A binder for the DUF7222 domain-containing protein of Terasakiella brassicae faces a mixed chemical problem. The site combines aromatic and aliphatic side chains, carried largely on helices, with acidic groups and accessible backbone. The binder must cover the nonpolar surface without leaving nearby polar groups short of partners.

The target sequence, which may be one domain of the protein, is: MTTATEQSRLITVLDDIIQNDPHSMKAHIAQIIMDHDAPENYLSNILNYGCVCGCVPEMIYYSDTHAFYDQYYYEIEELRQSFEEEIGCAIEVQYDLKNFFAWFAFEHTAYQIANEAELDF

The starting design, an 85-residue minibinder, is: MPDVRNLTEEQIEEIVEKALRIAKKKGAREARRAKRLVALVAFGAGLSLERKVEIYSRVAEELTKNTGSKYRVEVYEDGSVFIRR

The predicted pose of the binder on its target:
Amino acid sequence: MTTATEQSRLITVLDDIIQNDPHSMKAHIAQIIMDHDAPENYLSNILNYGCVCGCVPEMIYYSDTHAFYDQYYYEIEELRQSFEEEIGCAIEVQYDLKNFFAWFAFEHTAYQIANEAELDF
Amino acid sequence: MPDVRNLTEEQIEEIVEKALRIAKKKGAREARRAKRLVALVAFGAGLSLERKVEIYSRVAEELTKNTGSKYRVEVYEDGSVFIRR
């Protein structure tokens, strides 16, 4: 469970990310987490259930994930290529897979943030 | 390397079995990795909804057994399928 000190550490990490590179995908995701009523619970839900549990409304709805994918195309493409290497097969992104890779990028970034905040979910 | 859309049924099952082995391990990282592998195969290979649900259900059962939390498969109107705790 998250303590008051751990929540303060998370907010500090999120704020640092947003200030360092405000136009990045990571900063955008950090802002979404920070704006939530309970950021640490939100982050925990993302990491335990993935974006499929409805913890990221912008990522659940088809139009929102496509816009996110298009906005951060190059950053997400780097993650997709790494994923291709992990599984050993090529993946051609079509409309149906934009949701998957937007979700994957969000979850991967959330994991990075949790690590930086020293949160163990 | 082969395109995910051209995987044979044997290759698909190999990836599913990998996800099941990962799902037997404890930890949120392993659960996410297992879910990610089956989502890729199910959507990337263009499997039918019935086949997607079957594959996801196998992984959800393993995650439920190994974590003590109930994981279930949710199907949405747009054809999306997810594993949810």
């Amino acid at each position: 469970m998250t303590t008051a000190t751990e929540q303060s550490r998370l907010i500090t990490v999120l704020d640092d990310i947003i200030q360092n590179d405000p136009h990045s995908m990571k900063a955008h995701i950090a802002q979404i987490i920070m704006d939530h009523d309970a950021p640490e619970n939100y982050l925990s839900n993302i990491l335990n259930y993935g974006c499929v549990c409805g913890c990221v409304p912008e990522m659940i709805y088809y139009s929102d994930t496509h816009a996110f994918y298009d906005q951060y195309y190059y950053e997400i493409e780097e993650l997709r290529q790494s994923f291709e290497e992990e599984i050993g097969c090529a993946i051609e992104v079509q409309y149906d897979l934009k949701n998957f890779f937007a979700w994957f990028a969000f979850e991967h970034t959330a994991y990075q943030i949790a690590n930086e905040a020293e949160l163990d979910f | 390397m082969p395109d995910v859309r051209n995987l044979t049924e044997e290759q698909i099952e190999e990836i599913v079995e990998k996800a099941l082995r990962i799902a037997k391990k404890k930890g949120a990282r392993e659960a996410r990795r297992a879910k990610r592998l089956v989502a890729l195969v199910a959507f990337g290979a263009g499997l039918s909804l019935e086949r997607k649900v079957e594959i996801y259900s196998r992984v959800a059962e393993e995650l439920t057994k190994n974590t003590g939390s109930k994981y279930r498969v949710e199907v949405y109107e747009d054809g999306s399928v997810f594993i949810r705790r």

All structures here are predicted, and every change in binding is a computational estimate rather than a measurement. Residues belong to the binder unless marked as the target's, and each variant is made from, and compared with, the best design so far, called the incumbent.

At the start, the binder's N-terminal loop runs along target residues G88 to E92, hydrogen bonding to the backbone of target A90. Its second helix lies across target F83, I87, F100 and F104.

## Variant 1: R32N

R32N, in helix 2, leaves predicted binding about unchanged. Arginine lies against target L47 and Y111 and hydrogen bonds to the backbone of the former. The shorter asparagine keeps only the tyrosine contact, and R36 loses its salt bridge to target E86. The contacts do not explain why these losses cost so little. The starting design remains the incumbent.

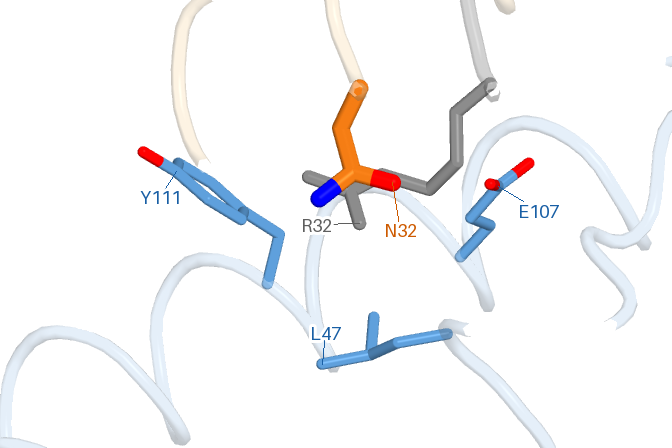
R32N is shown with target L47, E107 and Y111, with the old side chain gray, the new one orange and target residues blue. Only one of the repeated predictions is pictured each time, with dashes for its possible hydrogen bonds; the text follows the consensus of the predictions, so the two can differ.

## Variant 2: V4D/F43L/I83V

V4D/F43L/I83V is predicted to diminish binding and is dropped. In the incumbent, loop residue V4 rests on target C89 and I91, F43 in helix 2 grazes target L97, and I83 in strand 2 has no steady partner. The variant cannot be placed reliably. A charge at the nonpolar position 4 is a plausible cause, but is not tested alone.

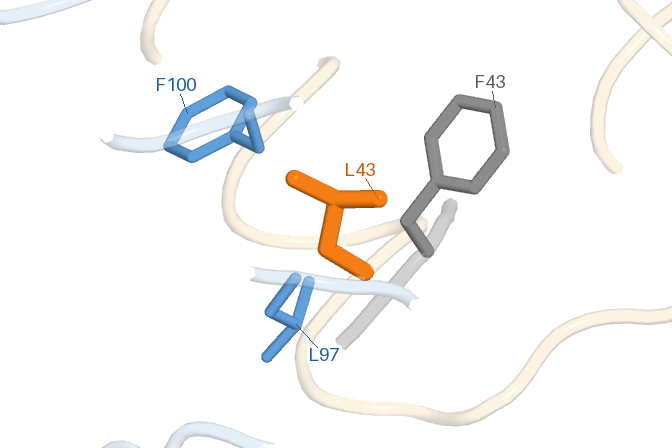
F43L is overlaid on the incumbent's pose beside target L97 and F100.

## Variant 3: R5E/L40M/S69V

R5E/L40M/S69V is expected to hurt, so the incumbent stands. Beforehand, loop residue R5 forms a salt bridge with target E92, L40 in helix 2 sits among target F83, I87, I91 and F100, and loop residue S69 makes no consistent contact. No dependable pose emerges. Charge reversal at position 5 may create repulsion, although the other substitutions could contribute.

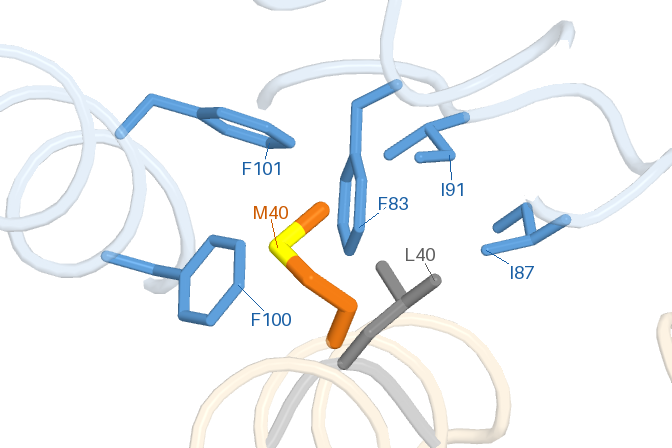
L40M is overlaid on the incumbent's pose among target F83, I87, I91, F100 and F101.

## Variant 4: A28N

With A28N, in helix 2, the modelled interface improves. Alanine only brushes target N48 and F121, whereas asparagine lies against target F121 and hydrogen bonds to its backbone. Elsewhere, L37 gains contact with target I87, while R32 loses its packing against target L47. The amide probably helps by reaching a polar partner that a methyl group cannot use. A28N is carried forward.

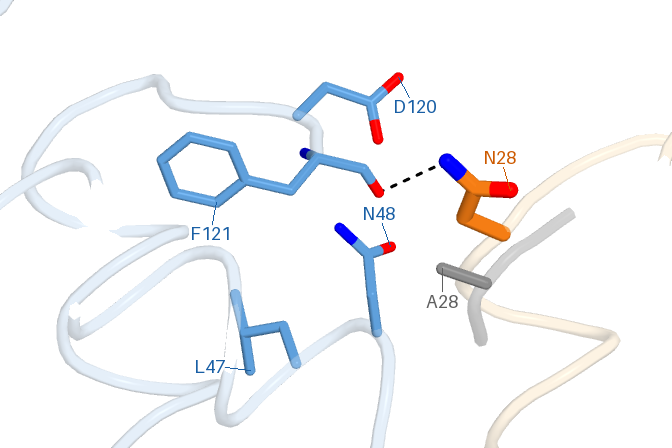
A28N is shown with target L47, N48, D120 and F121.

## Variant 5: L7Y

The predicted effect of L7Y is strongly negative, and leucine stays. This N-terminal loop residue touches target C89, and with tyrosine there the complex has no trustworthy pose. The larger ring may fit poorly where the binder and target loops meet.

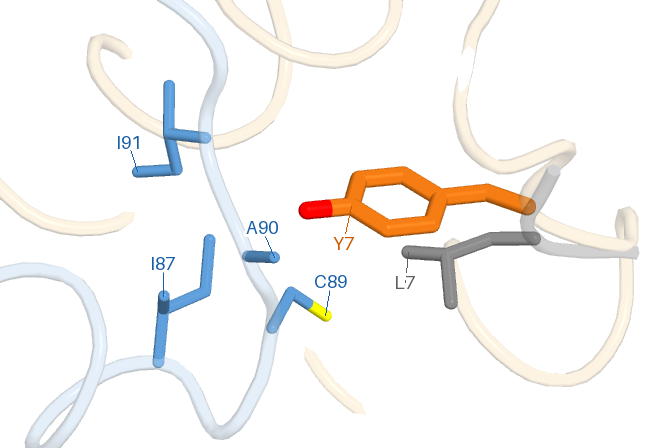
L7Y is overlaid on the incumbent's pose near target I87, C89, A90 and I91.

## Variant 6: R29L/A39R/F43L

R29L/A39R/F43L, all in helix 2, is predicted to diminish binding sharply and is discarded. In the incumbent, R29 skims target N115, A39 faces target F100 and F104, and F43 also meets target F100. The new placement is uncertain. Forcing a long, charged arginine into an alanine's space against aromatic rings is a likely problem, though its share cannot be separated.

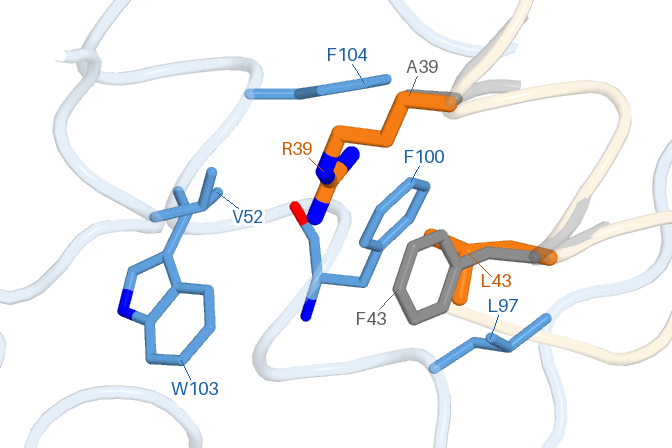
A39R and F43L are overlaid on the incumbent's pose with target V52, L97, F100, W103 and F104.

## Variant 7: R85L

R85L, at the C-terminus, has an essentially neutral predicted effect and is not kept. Arginine hydrogen bonds to target N48, while leucine finds no lasting partner. A bond made by a presumably mobile chain end may be worth little.

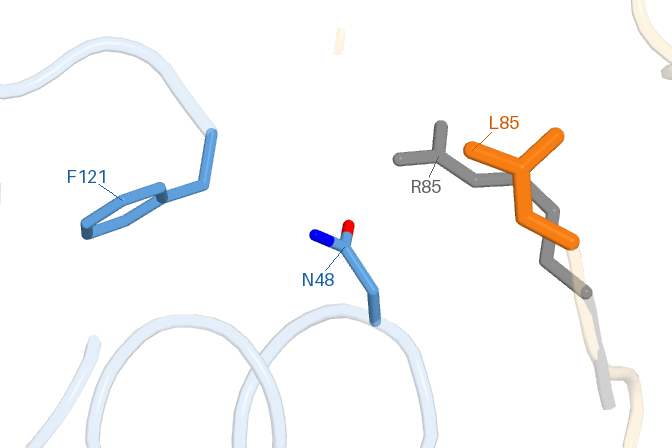
R85L is shown with target N48 and F121.

## Variant 8: P2L/R32N/L40I

P2L/R32N/L40I is predicted to boost binding greatly and becomes the incumbent. Loop position 2 keeps its backbone hydrogen bond with target A90. Position 32 trades a bond to the backbone of target F121 for bonds to target Y111 and the backbone of target L47. At position 40, isoleucine retains target F83, I87, I91 and F101, gives up target F104 and adds target L97 and F100. Meanwhile, R36 switches its salt bridge from target E86 to target E107.

The branched isoleucine may suit the hydrophobic patch better, but no substitution can take sole credit. Because R32N was neutral earlier, any benefit from it presumably depends on its surroundings.

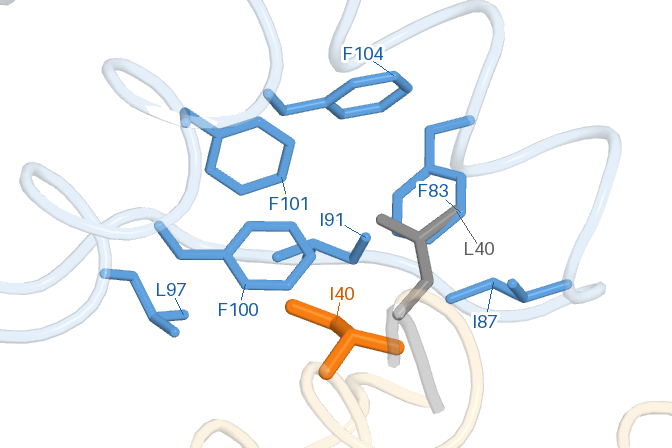
L40I is shown among target F83, I87, I91, L97, F100, F101 and F104.

## Variant 9: A45V

A45V is expected neither to help nor to hurt, and is not adopted. Neither side chain at this helix 2 position steadily touches the target, which probably explains the indifference despite small contact changes elsewhere.

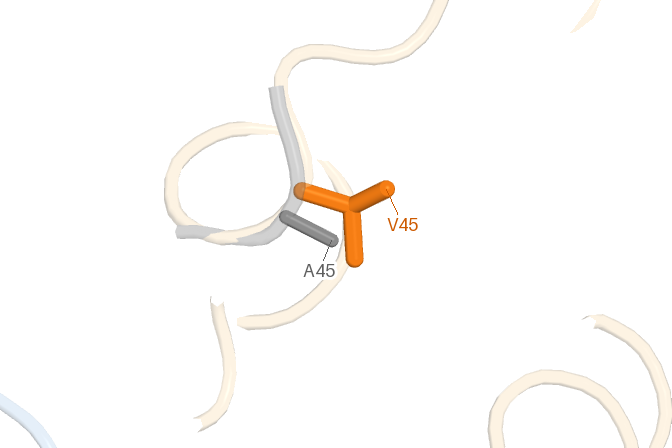
A45V is shown with no target residue close enough to draw.

## Variant 10: D3E

With D3E, the modelled interface deteriorates markedly, so aspartate stays. In the N-terminal loop, D3 hydrogen bonds to the backbone of target E92 despite their like charges. Glutamate keeps the charge conflict but loses the bond, and R36 and L37 lose nonpolar contacts. One extra methylene apparently misplaces the carboxylate, showing that a conservative substitution need not be harmless.

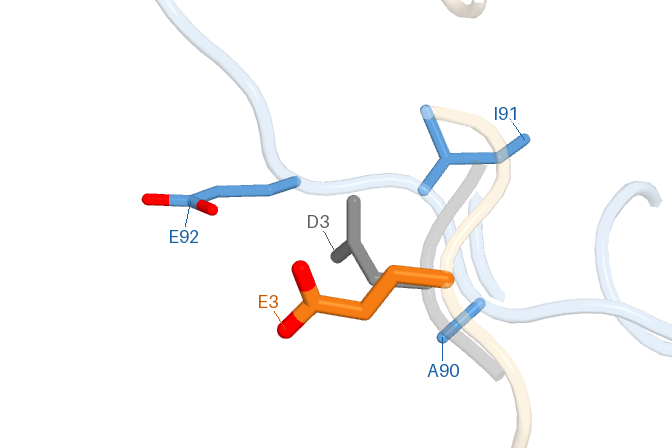
D3E is shown with target A90, I91 and E92.

## Variant 11: F43I

The predicted effect of F43I is positive, and it joins the incumbent. Phenylalanine at this helix 2 position makes only glancing contact with target L97, whereas isoleucine settles against it. The smaller residue makes the fuller contact, suggesting that shape matters more here than bulk.

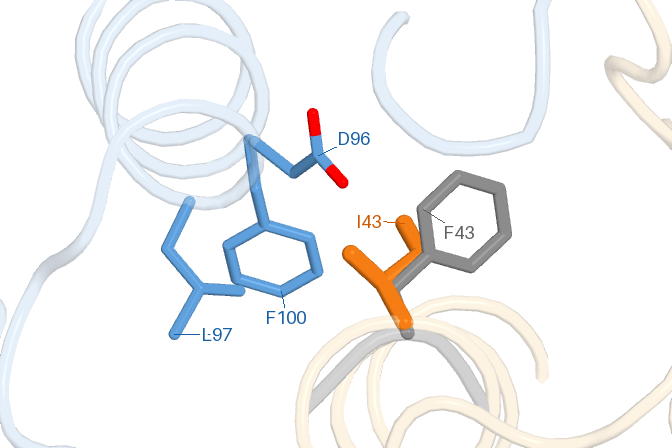
F43I is shown with target D96, L97 and F100.

## Variant 12: L7A/R29Y/R36E

L7A/R29Y/R36E is expected to hurt and is set aside. A7 scarcely reaches target C89, and Y29 lacks the arginine's contact with target Y111. In helix 2, E36 loses the salt bridge to target E107 and contact with target V52 and F100, but hydrogen bonds to target H108. The whole pose shifts, so the cost cannot be assigned to one position.

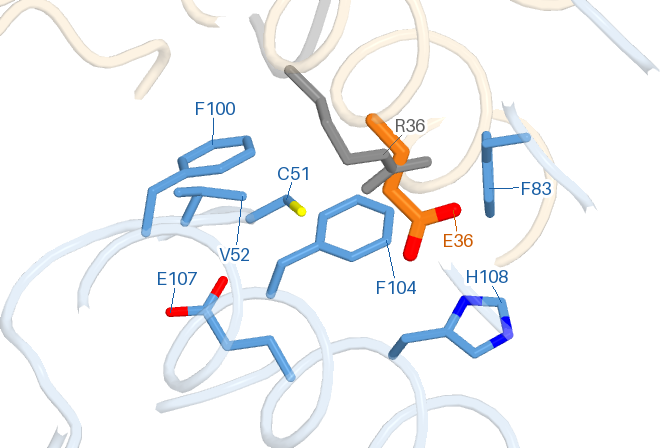
R36E is shown with target V52, F83, F100, F104, E107 and H108.

## Variant 13: N32V

N32V is predicted to diminish binding, and the incumbent holds. Valine touches target Y49 and G50, but its side chain cannot replace the hydrogen bonds to target Y111 and the backbone of target L47. As the residues are similar in size, the missing amide is the likely cause.

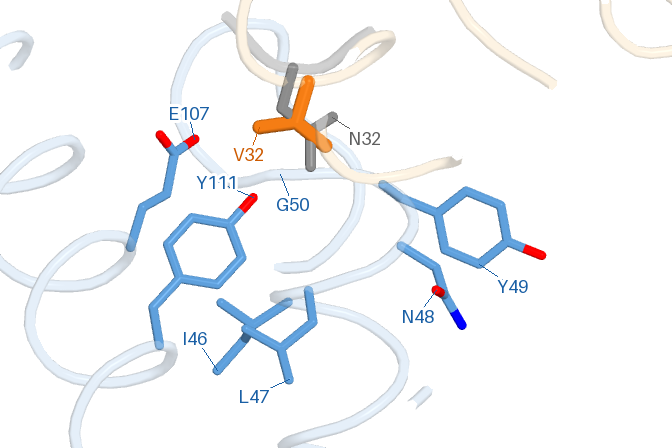
N32V is shown with target L47, Y49, G50 and Y111.

## Variant 14: D3I

D3I has a large negative predicted effect and is not retained. Isoleucine leans against target E92 and removes the charge conflict, yet it forfeits the hydrogen bond to that residue's backbone. Together with D3E, this suggests that a well-placed bond outweighs the nearby repulsion.

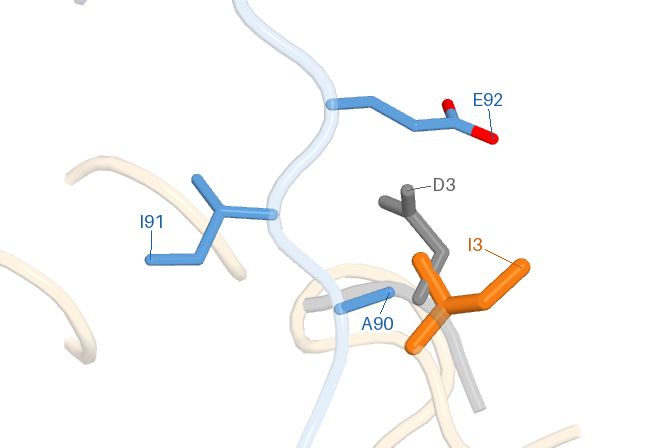
D3I is shown with target A90, I91 and E92.

## Variant 15: N32R

The reversion N32R is expected to hurt considerably, so asparagine remains. Arginine lies against target L47 and Y111 without hydrogen bonding to them, and bonds instead to the backbone of target F121. N28 also turns from target N48 toward target F121, and D3 loses its bond to target E92. This isolates a preference for asparagine that was absent in the starting design, implying that the intervening substitutions let the amide reach its partners.

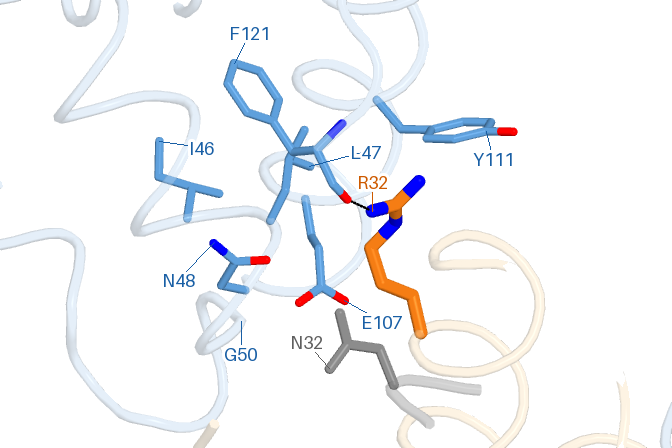
N32R is shown with target L47, N48, Y111 and F121.

## Variant 16: R36V

Under R36V the modelled interface deteriorates severely, and arginine is kept. R36 stretches along target V52, F83, F100 and F104 and ends in a salt bridge with target E107. Valine keeps the aromatic contacts but reaches neither target V52 nor target E107, and I40 loses target I87 and L97. Lost length and lost polarity are both possible causes.

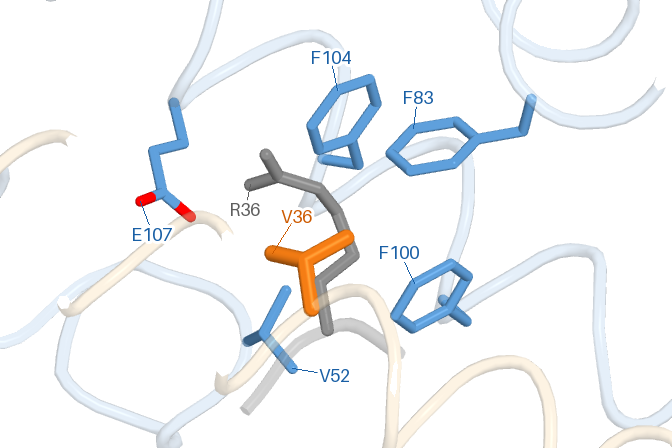
R36V is shown with target V52, F83, F100, F104 and E107.

## Variant 17: R36L

R36L is predicted to diminish binding greatly and is dropped. Leucine reaches target V52 but misses target F100 and cannot form the salt bridge, and I40 again loses contacts. A larger hydrophobe is thus no remedy. Position 36 seems to need both reach and a polar tip, which may also explain the milder loss with glutamate, although other substitutions cloud that comparison.

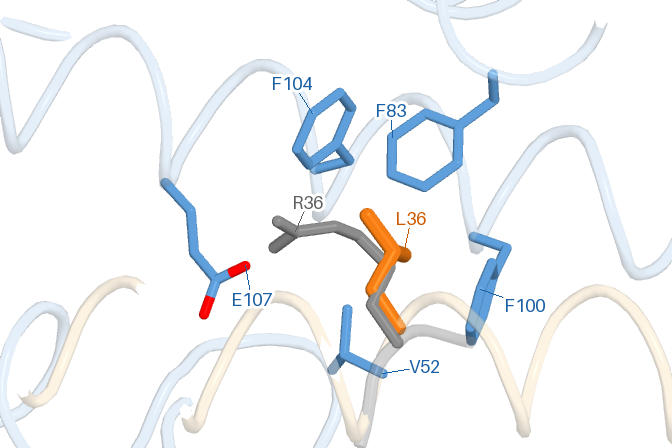
R36L is shown with target V52, F83, F100, F104 and E107.

## Variant 18: L2R/R33K/L37G

The predicted effect of L2R/R33K/L37G is strongly negative, leaving the incumbent in place. Beforehand, L2 pairs backbone to backbone with target A90, while in helix 2, R33 forms a salt bridge with target E86 and L37 touches target F83. The variant cannot be positioned with confidence. Glycine removes a side chain and tends to destabilize helices, making L37G a reasonable but unproven suspect.

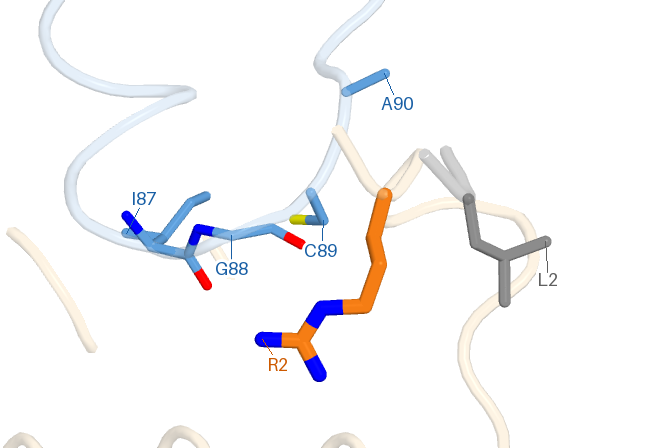
L2R is overlaid on the incumbent's pose near target I87, G88, C89 and A90.

## What the target wants

The best design is variant 11, which carries P2L/A28N/R32N/L40I/F43I. Its interface is modelled with confidence, and it is predicted to bind far better than the start.

Its sequence is: MLDVRNLTEEQIEEIVEKALRIAKKKGNREANRAKRLVAIVAIGAGLSLERKVEIYSRVAEELTKNTGSKYRVEVYEDGSVFIRR

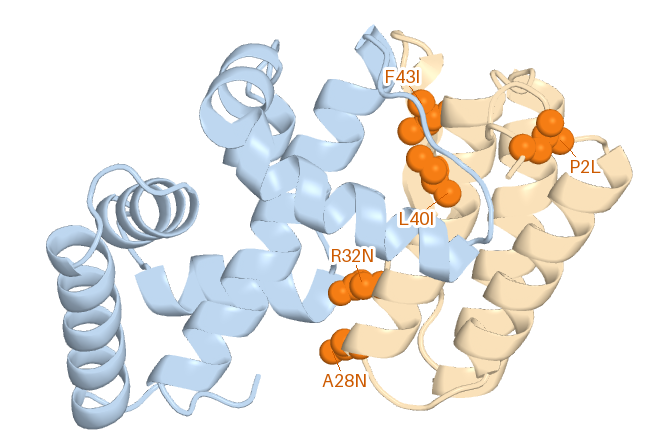
The final complex is shown with the target pale blue, the binder pale orange and the side chains that differ from the start as orange spheres.

The predictions favor a helix that covers the target's hydrophobic patch with compact nonpolar side chains: alanine at 39, isoleucine at 40 among target F83, I87, I91, L97, F100 and F101, and isoleucine at 43 against target L97. At 36 they favor arginine, which crosses the aromatic surface to pair with target E107.

Around this core they favor short polar side chains: asparagine at 28 for target N48, asparagine at 32 for target Y111 and the backbone of target L47, and aspartate at 3 for the backbone of target E92. The N-terminal loop keeps its backbone pairing with target A90, with V4 and L7 against target C89. Positions 45 and 85 tolerate the substitutions tried.

In this setting, the predictions disfavor longer or nonpolar residues at 3 and 32, purely aliphatic residues at 36, and tyrosine at 7. Less certainly, since these were only tried in combination, they disfavor charges at 4 and 39, an acid at 5, and glycine at 37.